# The binding surface of a glutathione transferase from *Macrostomum lignano*

## How the starting design sits

The target is a glutathione transferase from the flatworm *Macrostomum lignano*, possibly one domain of it. Enzymes of this family attach glutathione to other molecules.

Target sequence: MELVYFPSRCRGDLPRALLFEAGLQFKETRIPRDPSWPARKSEFVFGQLPVMRLDGGHRELAHSHAIARYLAKLTNPSLLGDTIDEAANVDMWYYQTDDVFMFVIIPFYETPASVEQLFNDKWTSWMAPFEKALSCSEYLANGKLSLADYHLFDIAEVMLHFKPQLLEQTPRVRAHRDRMAARPGVAKLLEYVKGLPFTNSGNF

The binder is a helical minibinder of 84 residues.

Starting design: SSDEQLMRIMLRHVRLIVKKQLGGKAPRYSDLTPSQKARSRRLSRTTGEDFSEDEIREMFDSLTEADDKALSGVDVDELESIIF

Structures and outcomes alike are computed: each effect is read from a structure prediction model's judgement of the interface, and no experiment has confirmed any of them.

In the starting model, three parts of the binder do most of the work. Helix 1 runs past a greasy patch of the target, where L6 and M10 rest on F103 and R12 forms a salt bridge with E110. Helix 2 brings R39 and R42 to the acidic D98 and D99, while L43 lies against M102 and F103. The loop after helix 4 and the start of helix 5 carry acidic residues to a basic corner: D75 and D77 pair with K41, and E78 pairs with R33. Further along helix 5, I82 and I83 settle among hydrophobic target residues that include I106. The design thus meets the target with a greasy middle and charged edges.

## Helix 2 against M102 and F103

Trial 1 makes one mutation to the starting design, L to F at position 43. This helix 2 residue of the binder touches the target's M102 and F103. The mutation is predicted to strengthen binding, and the mutant becomes the current lead. F43 keeps the same two neighbours, and at the far end of the interface the binder's S2 gains a hydrogen bond to the target's Q117. A likely reason is that the larger aromatic side chain fills this hydrophobic site better than leucine does.

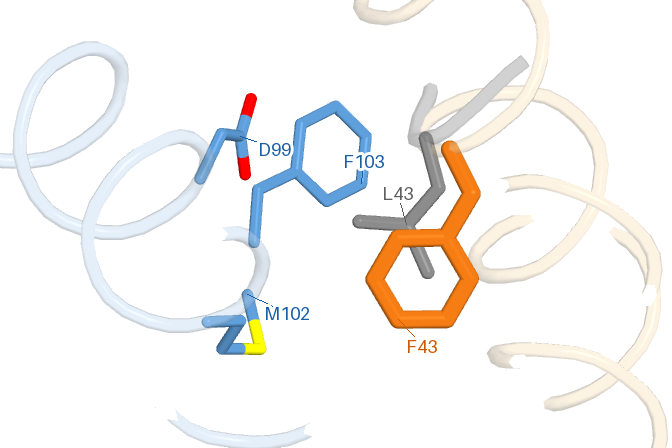
Close-up of L43F, with the old side chain in gray, the new one in orange and the target's D99, M102 and F103 in blue. In every panel, a dashed line is a polar contact in that particular model; some don't hold up in repeat predictions, and the text doesn't count them.

## The F103 surface, seen from helices 1 and 2

Trial 2 combines three mutations to the current lead: L to F at position 6, R to E at position 12 and E to A at position 78. L6 sits against the target's F103, L118 and W126. R12 holds its salt bridge with E110, and E78 bonds to R33, Y109 and N200. The modelled interface deteriorates badly, and the lead stays as it was. F6 reaches more of the target than leucine did, adding P107, F119 and K122. E12, however, now faces E110 with like charge, and A78 keeps only contacts with F6 and N200 of the target. The lost and opposed charges probably contribute, though the trial cannot divide the blame among the three changes.

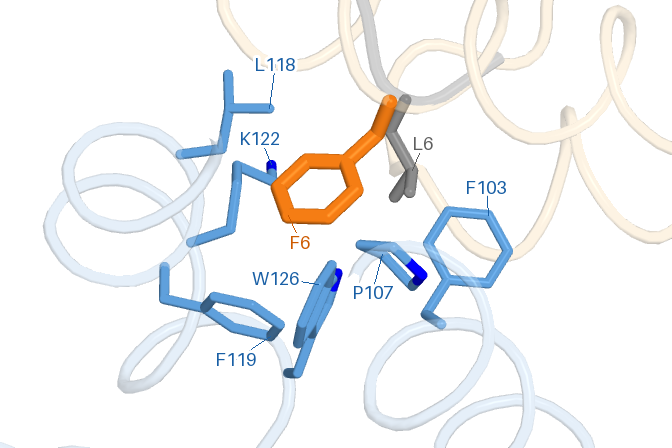
Close-up of L6F with the target's F103, P107, L118, F119, K122 and W126.

Trial 3 tests T to W at position 47, again on helix 2. T47 lies against the target's F103, and its backbone forms a hydrogen bond with K122. The mutant comes out behind the lead in the prediction and is not carried forward. W47 still meets F103 and adds Q96 and P129, but the backbone bond to K122 disappears, and the neighbouring T46 loses its contact with D99. Tryptophan may simply be too large to sit here without disturbing what surrounds it.

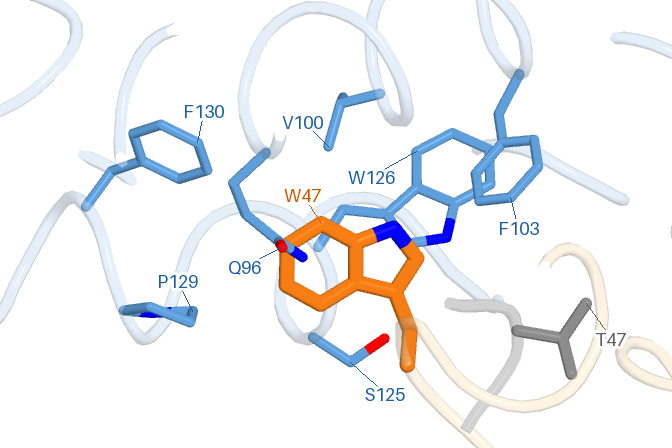
Close-up of T47W with the target's Q96, V100, F103, S125, W126, P129 and F130.

## The basic corner and the E110 edge

Trial 4 turns to helix 5, with D to Y at position 77. D77 forms a salt bridge with the target's K41 and lies alongside it. Predicted affinity decreases, so the lead is kept. Y77 leaves K41 and rests instead on F6, W37 and P38, while the binder's D75 picks up a salt bridge with R33. The new aromatic contacts do not make up the difference, perhaps because tyrosine has no negative charge to offer K41.

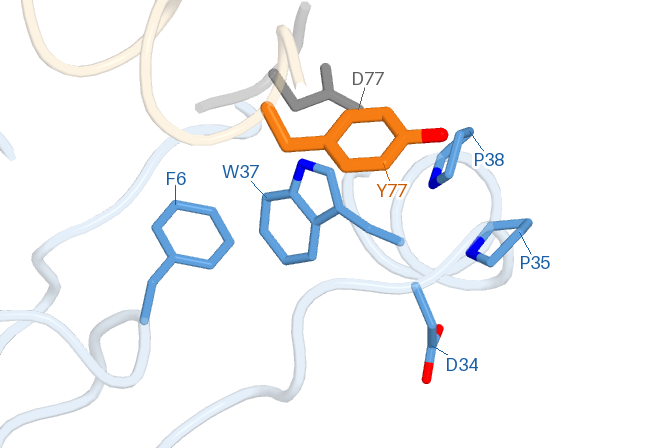
Close-up of D77Y with the target's F6, D34, P35, W37 and P38, the old binder laid onto the new pose.

Trial 5 makes three mutations: R to H at position 12, H to N at position 13 and T to L at position 47. In the lead, R12 pairs with E110, H13 touches I106, Y109 and E110, and T47 meets F103 and bonds to K122 through its backbone. The combination is predicted to bind more weakly, and the lead survives. H12 and N13 both form hydrogen bonds to E110, and L47 keeps both of T47's contacts. Elsewhere, E78 loses its salt bridge with R33. A hydrogen bond from H12 may be a poor substitute for arginine's full charge, but the three changes are not separated here.

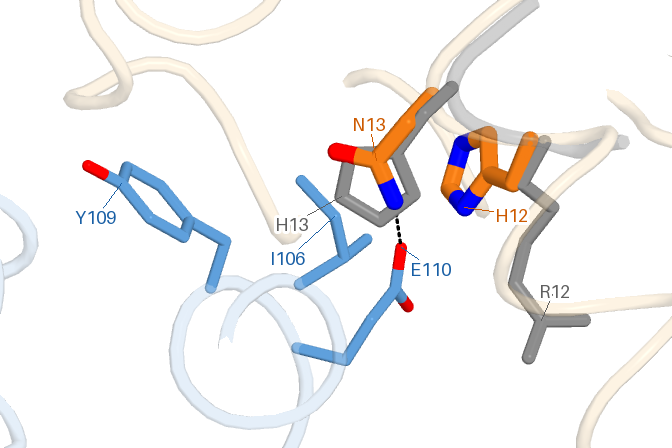
Close-up of R12H and H13N with the target's I106, Y109 and E110.

Trial 6 places Y at position 78 in place of E. E78 is among the best-connected residues of the binder: it has a salt bridge with R33, hydrogen bonds to Y109 and N200, and contact with F6. The predicted loss of binding is large, and the mutation is dropped. Y78 still lies against F6, Y109 and N200 and gains a hydrogen bond to S8, yet the links to R33, Y109 and N200 that E78 made are gone, as is D75's salt bridge with K41. Contact area alone seems not to replace a negative charge beside R33.

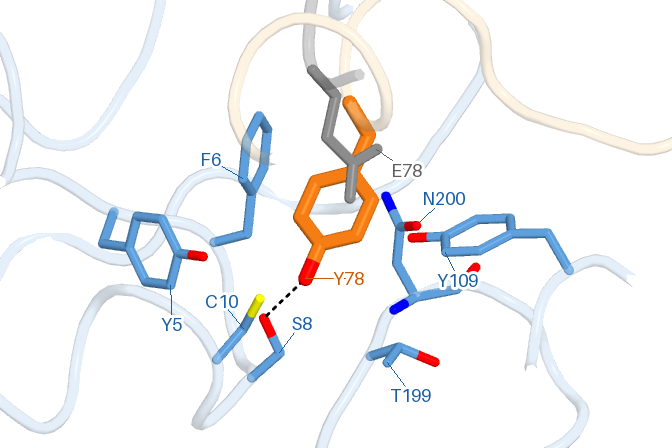
Close-up of E78Y with the target's Y5, F6, S8, C10, Y109, T199 and N200.

Trial 7 changes R to W at position 12, D to S at position 77 and E to M at position 80. R12 pairs with E110, D77 with K41, and E80 has a hydrogen bond to Q48. The mutant falls far behind the lead in the prediction, which stands unchanged. The model does not place this binder with confidence, so there are no new contacts to interpret. All three mutations remove a charge, but which of them matters most cannot be told.

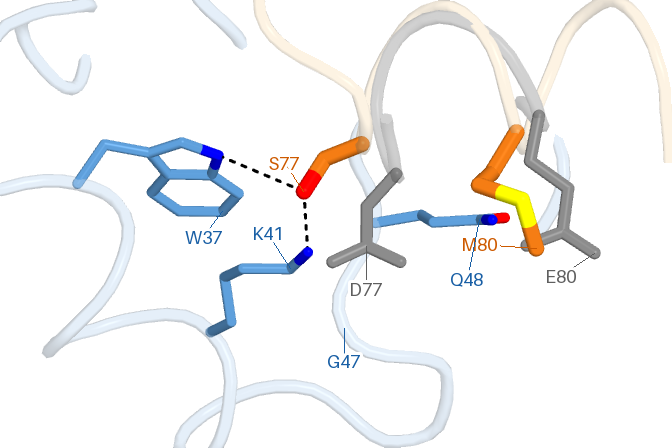
Close-up of D77S and E80M with the target's W37, K41, G47 and Q48.

Trial 8 takes position 12 alone, R to I. The residue replaced is the partner of E110 in a salt bridge. The modelled interface deteriorates, and R12 is retained. I12 makes no lasting contact with the target, and S2 loses its hydrogen bond to Q117. The likely reason is plain: an uncharged, greasy side chain cannot pair with an acidic one.

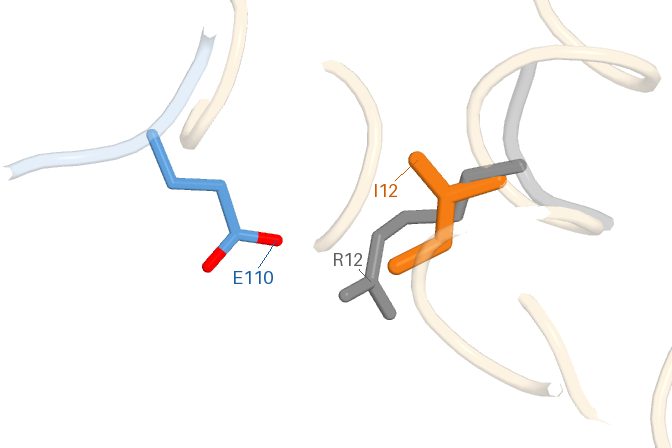
Close-up of R12I with the target's E110.

## The loop and helix 5 beside W37 and Q48

Trial 9 mutates D to Y at position 75, in the loop before helix 5. D75 touches R33, hydrogen-bonds to W37 and forms a salt bridge with K41. The mutant is predicted to bind more weakly than the lead, which remains in place. Y75 stays against R33 and forms a hydrogen bond to the backbone of D34, but gives up both W37 and K41. Nearby, E78 loses its salt bridge with R33. As at position 77, losing a negative charge in this basic corner is a reasonable explanation.

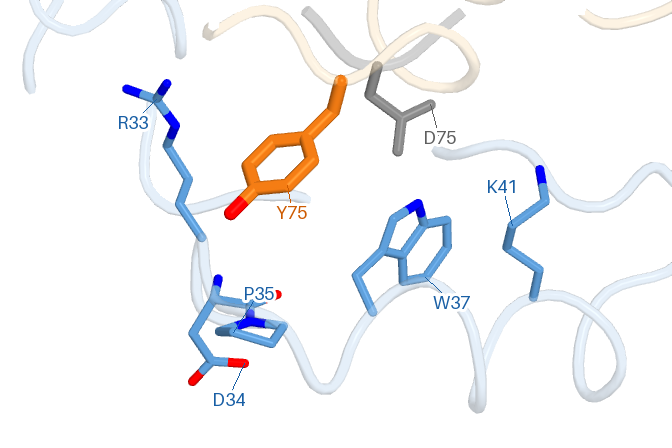
Close-up of D75Y with the target's R33, D34, P35, W37 and K41.

Trial 10 replaces S with K at position 81. S81 is a small residue lying against Q48, with a hydrogen bond to the backbone of L49. Predicted affinity decreases sharply, and the lead is unchanged. K81 gains a hydrogen bond to Q48 and reaches H63, but loses the bond to L49, and the binder's E78 and L79 both lose contact with Y109. A long, charged side chain may crowd a place that suits a small one.

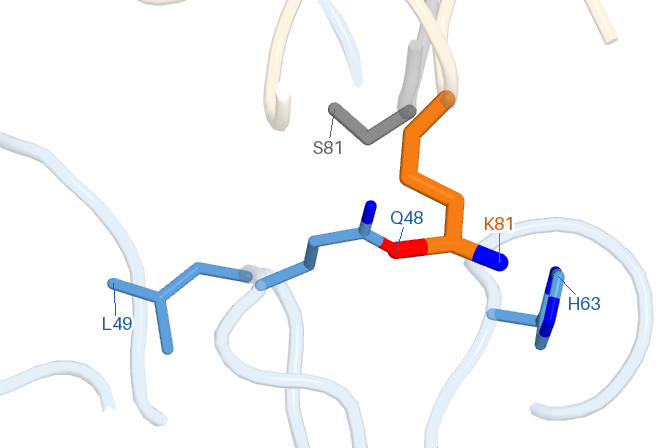
Close-up of S81K with the target's Q48, L49 and H63.

Trial 11 returns to position 77 with a subtler mutation, D to N. The two side chains are nearly the same size, but only aspartate carries the charge that pairs with K41. The mutant comes out behind, and D77 stays. N77 moves to F6 and W37, with a hydrogen bond to W37, and E78 loses its contact with Y109. Because size hardly changes, this trial points to the charge itself as what matters at 77.

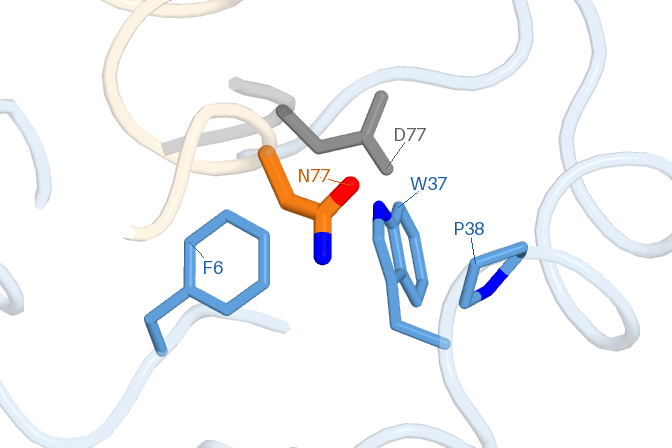
Close-up of D77N with the target's F6, W37 and P38, the old binder laid onto the new pose.

## Helix 4 and the turn beyond it

Trial 12 makes three mutations near the end of helix 4: K to E at position 69, A to L at position 70 and S to A at position 72. None of the three original residues has a steady contact with the target. The modelled interface improves, and all three mutations are carried forward in a new current lead. Only L70 comes near the target, grazing Y109 and E110; E69 and A72 remain clear of it. These contacts are too slight to explain the gain, and no single change can be credited.

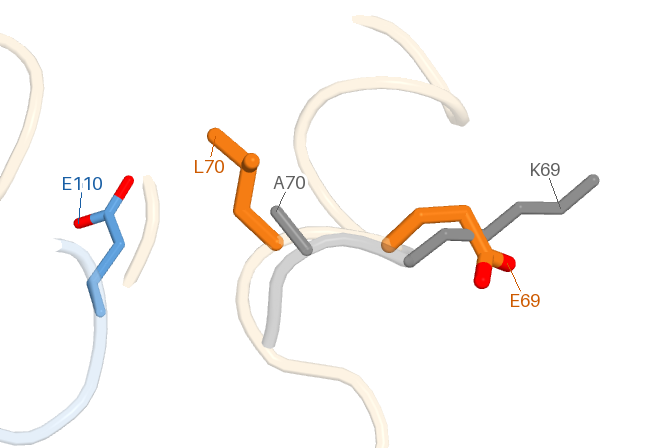
Close-up of K69E and A70L with the target's E110.

## The middle of the interface, from helix 1 to helix 5

Trial 13 joins T to L at position 46, E to D at position 78 and I to L at position 82. T46 lies against D99 and F103, E78 holds R33, Y109 and N200, and I82 sits among C10, I105, I106 and Y109, with a backbone hydrogen bond to R11. The result is a large predicted weakening, and the lead is kept. Most contacts survive: D78 retains its salt bridge and hydrogen bonds but no longer lies against Y109, and L82 gives up I105. Such small losses do not account for so large a drop, and its source among the three stays open.

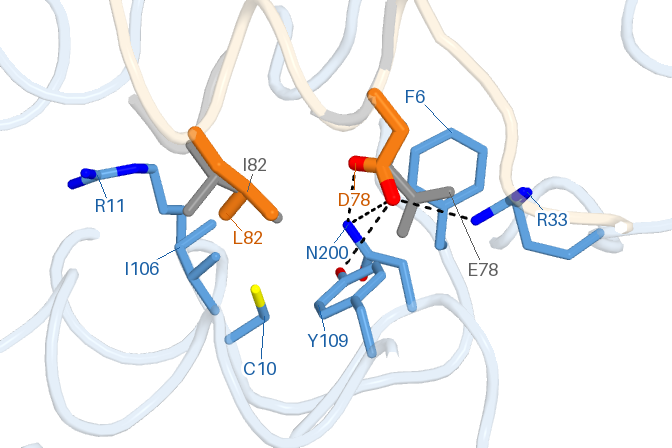
Close-up of E78D and I82L with the target's F6, C10, R11, R33, I106, Y109 and N200.

Trial 14 changes M to F at position 10. M10, on helix 1, touches both F103 and I106. The mutant is predicted to bind far more weakly, and M10 is retained. F10 keeps I106 but loses F103. Around it, H13 loses its contact with E110, R39 its salt bridge with D99, and F43 its contact with M102. The bulkier aromatic ring probably fits poorly here and unsettles its neighbours.

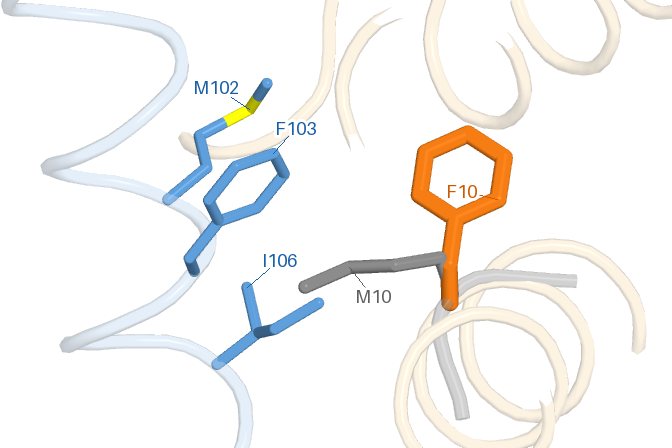
Close-up of M10F with the target's M102, F103 and I106.

Trial 15 puts N in place of T at position 46, where threonine rests on D99 and F103. The prediction hardly separates the mutant from the lead, so the lead is not replaced. N46 keeps both neighbours and adds hydrogen bonds to Q96 and D99, while T47 loses its contact with F103. The gain in polar contact and the loss next door may roughly cancel.

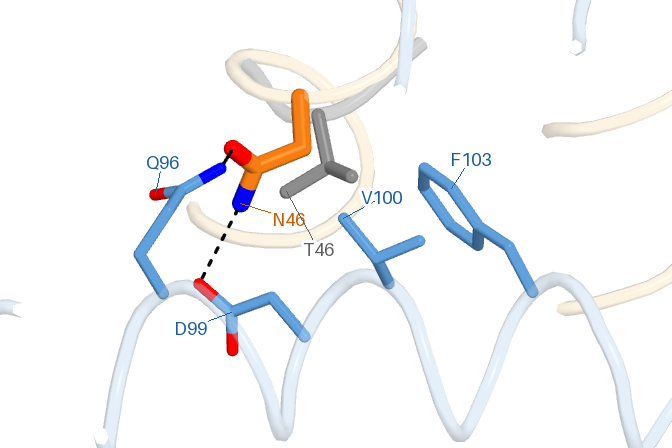
Close-up of T46N with the target's Q96, D99, V100 and F103.

## The final design

The overall best is the lead from trial 12, which carries L43F, K69E, A70L and S72A. It is predicted to bind much more tightly than the starting design, and its modelled interface is confident.

Final design: SSDEQLMRIMLRHVRLIVKKQLGGKAPRYSDLTPSQKARSRRFSRTTGEDFSEDEIREMFDSLTEADDELLAGVDVDELESIIF

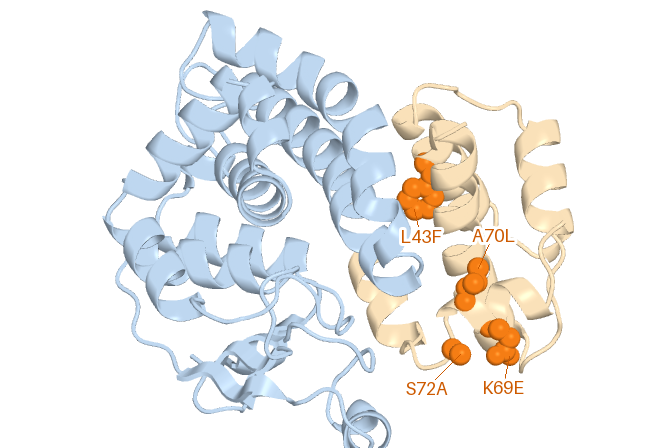
The whole final complex, with the target in pale blue, the binder in pale orange and the side chains that differ from the start as orange spheres.

## What this target wants from a binder

The predictions favor acidic side chains facing the target's basic corner. D77 is the best supported: tyrosine and asparagine each fall short there, and the asparagine result singles out charge. E78 also looks important, since tyrosine alone costs a great deal; even aspartate appears in a losing combination, though its own share is unknown. D75 fits the same pattern on the evidence of one mutation.

Opposite E110, position 12 favors arginine. Isoleucine alone is worse, and glutamate, histidine and tryptophan all occur in losing combinations.

The greasy middle is particular about shape. Phenylalanine is favored at position 43, against M102 and F103, yet is strongly disfavored at position 10, where methionine touches F103 and I106. Threonine at 47 is favored over tryptophan, and small serine at 81 over lysine. Position 46 tolerates asparagine.

The helix 4 changes help as a set, for reasons the contacts do not show. What the predictions advise against is trading a paired charge for extra contact area, or forcing bulk into a site that is already well filled.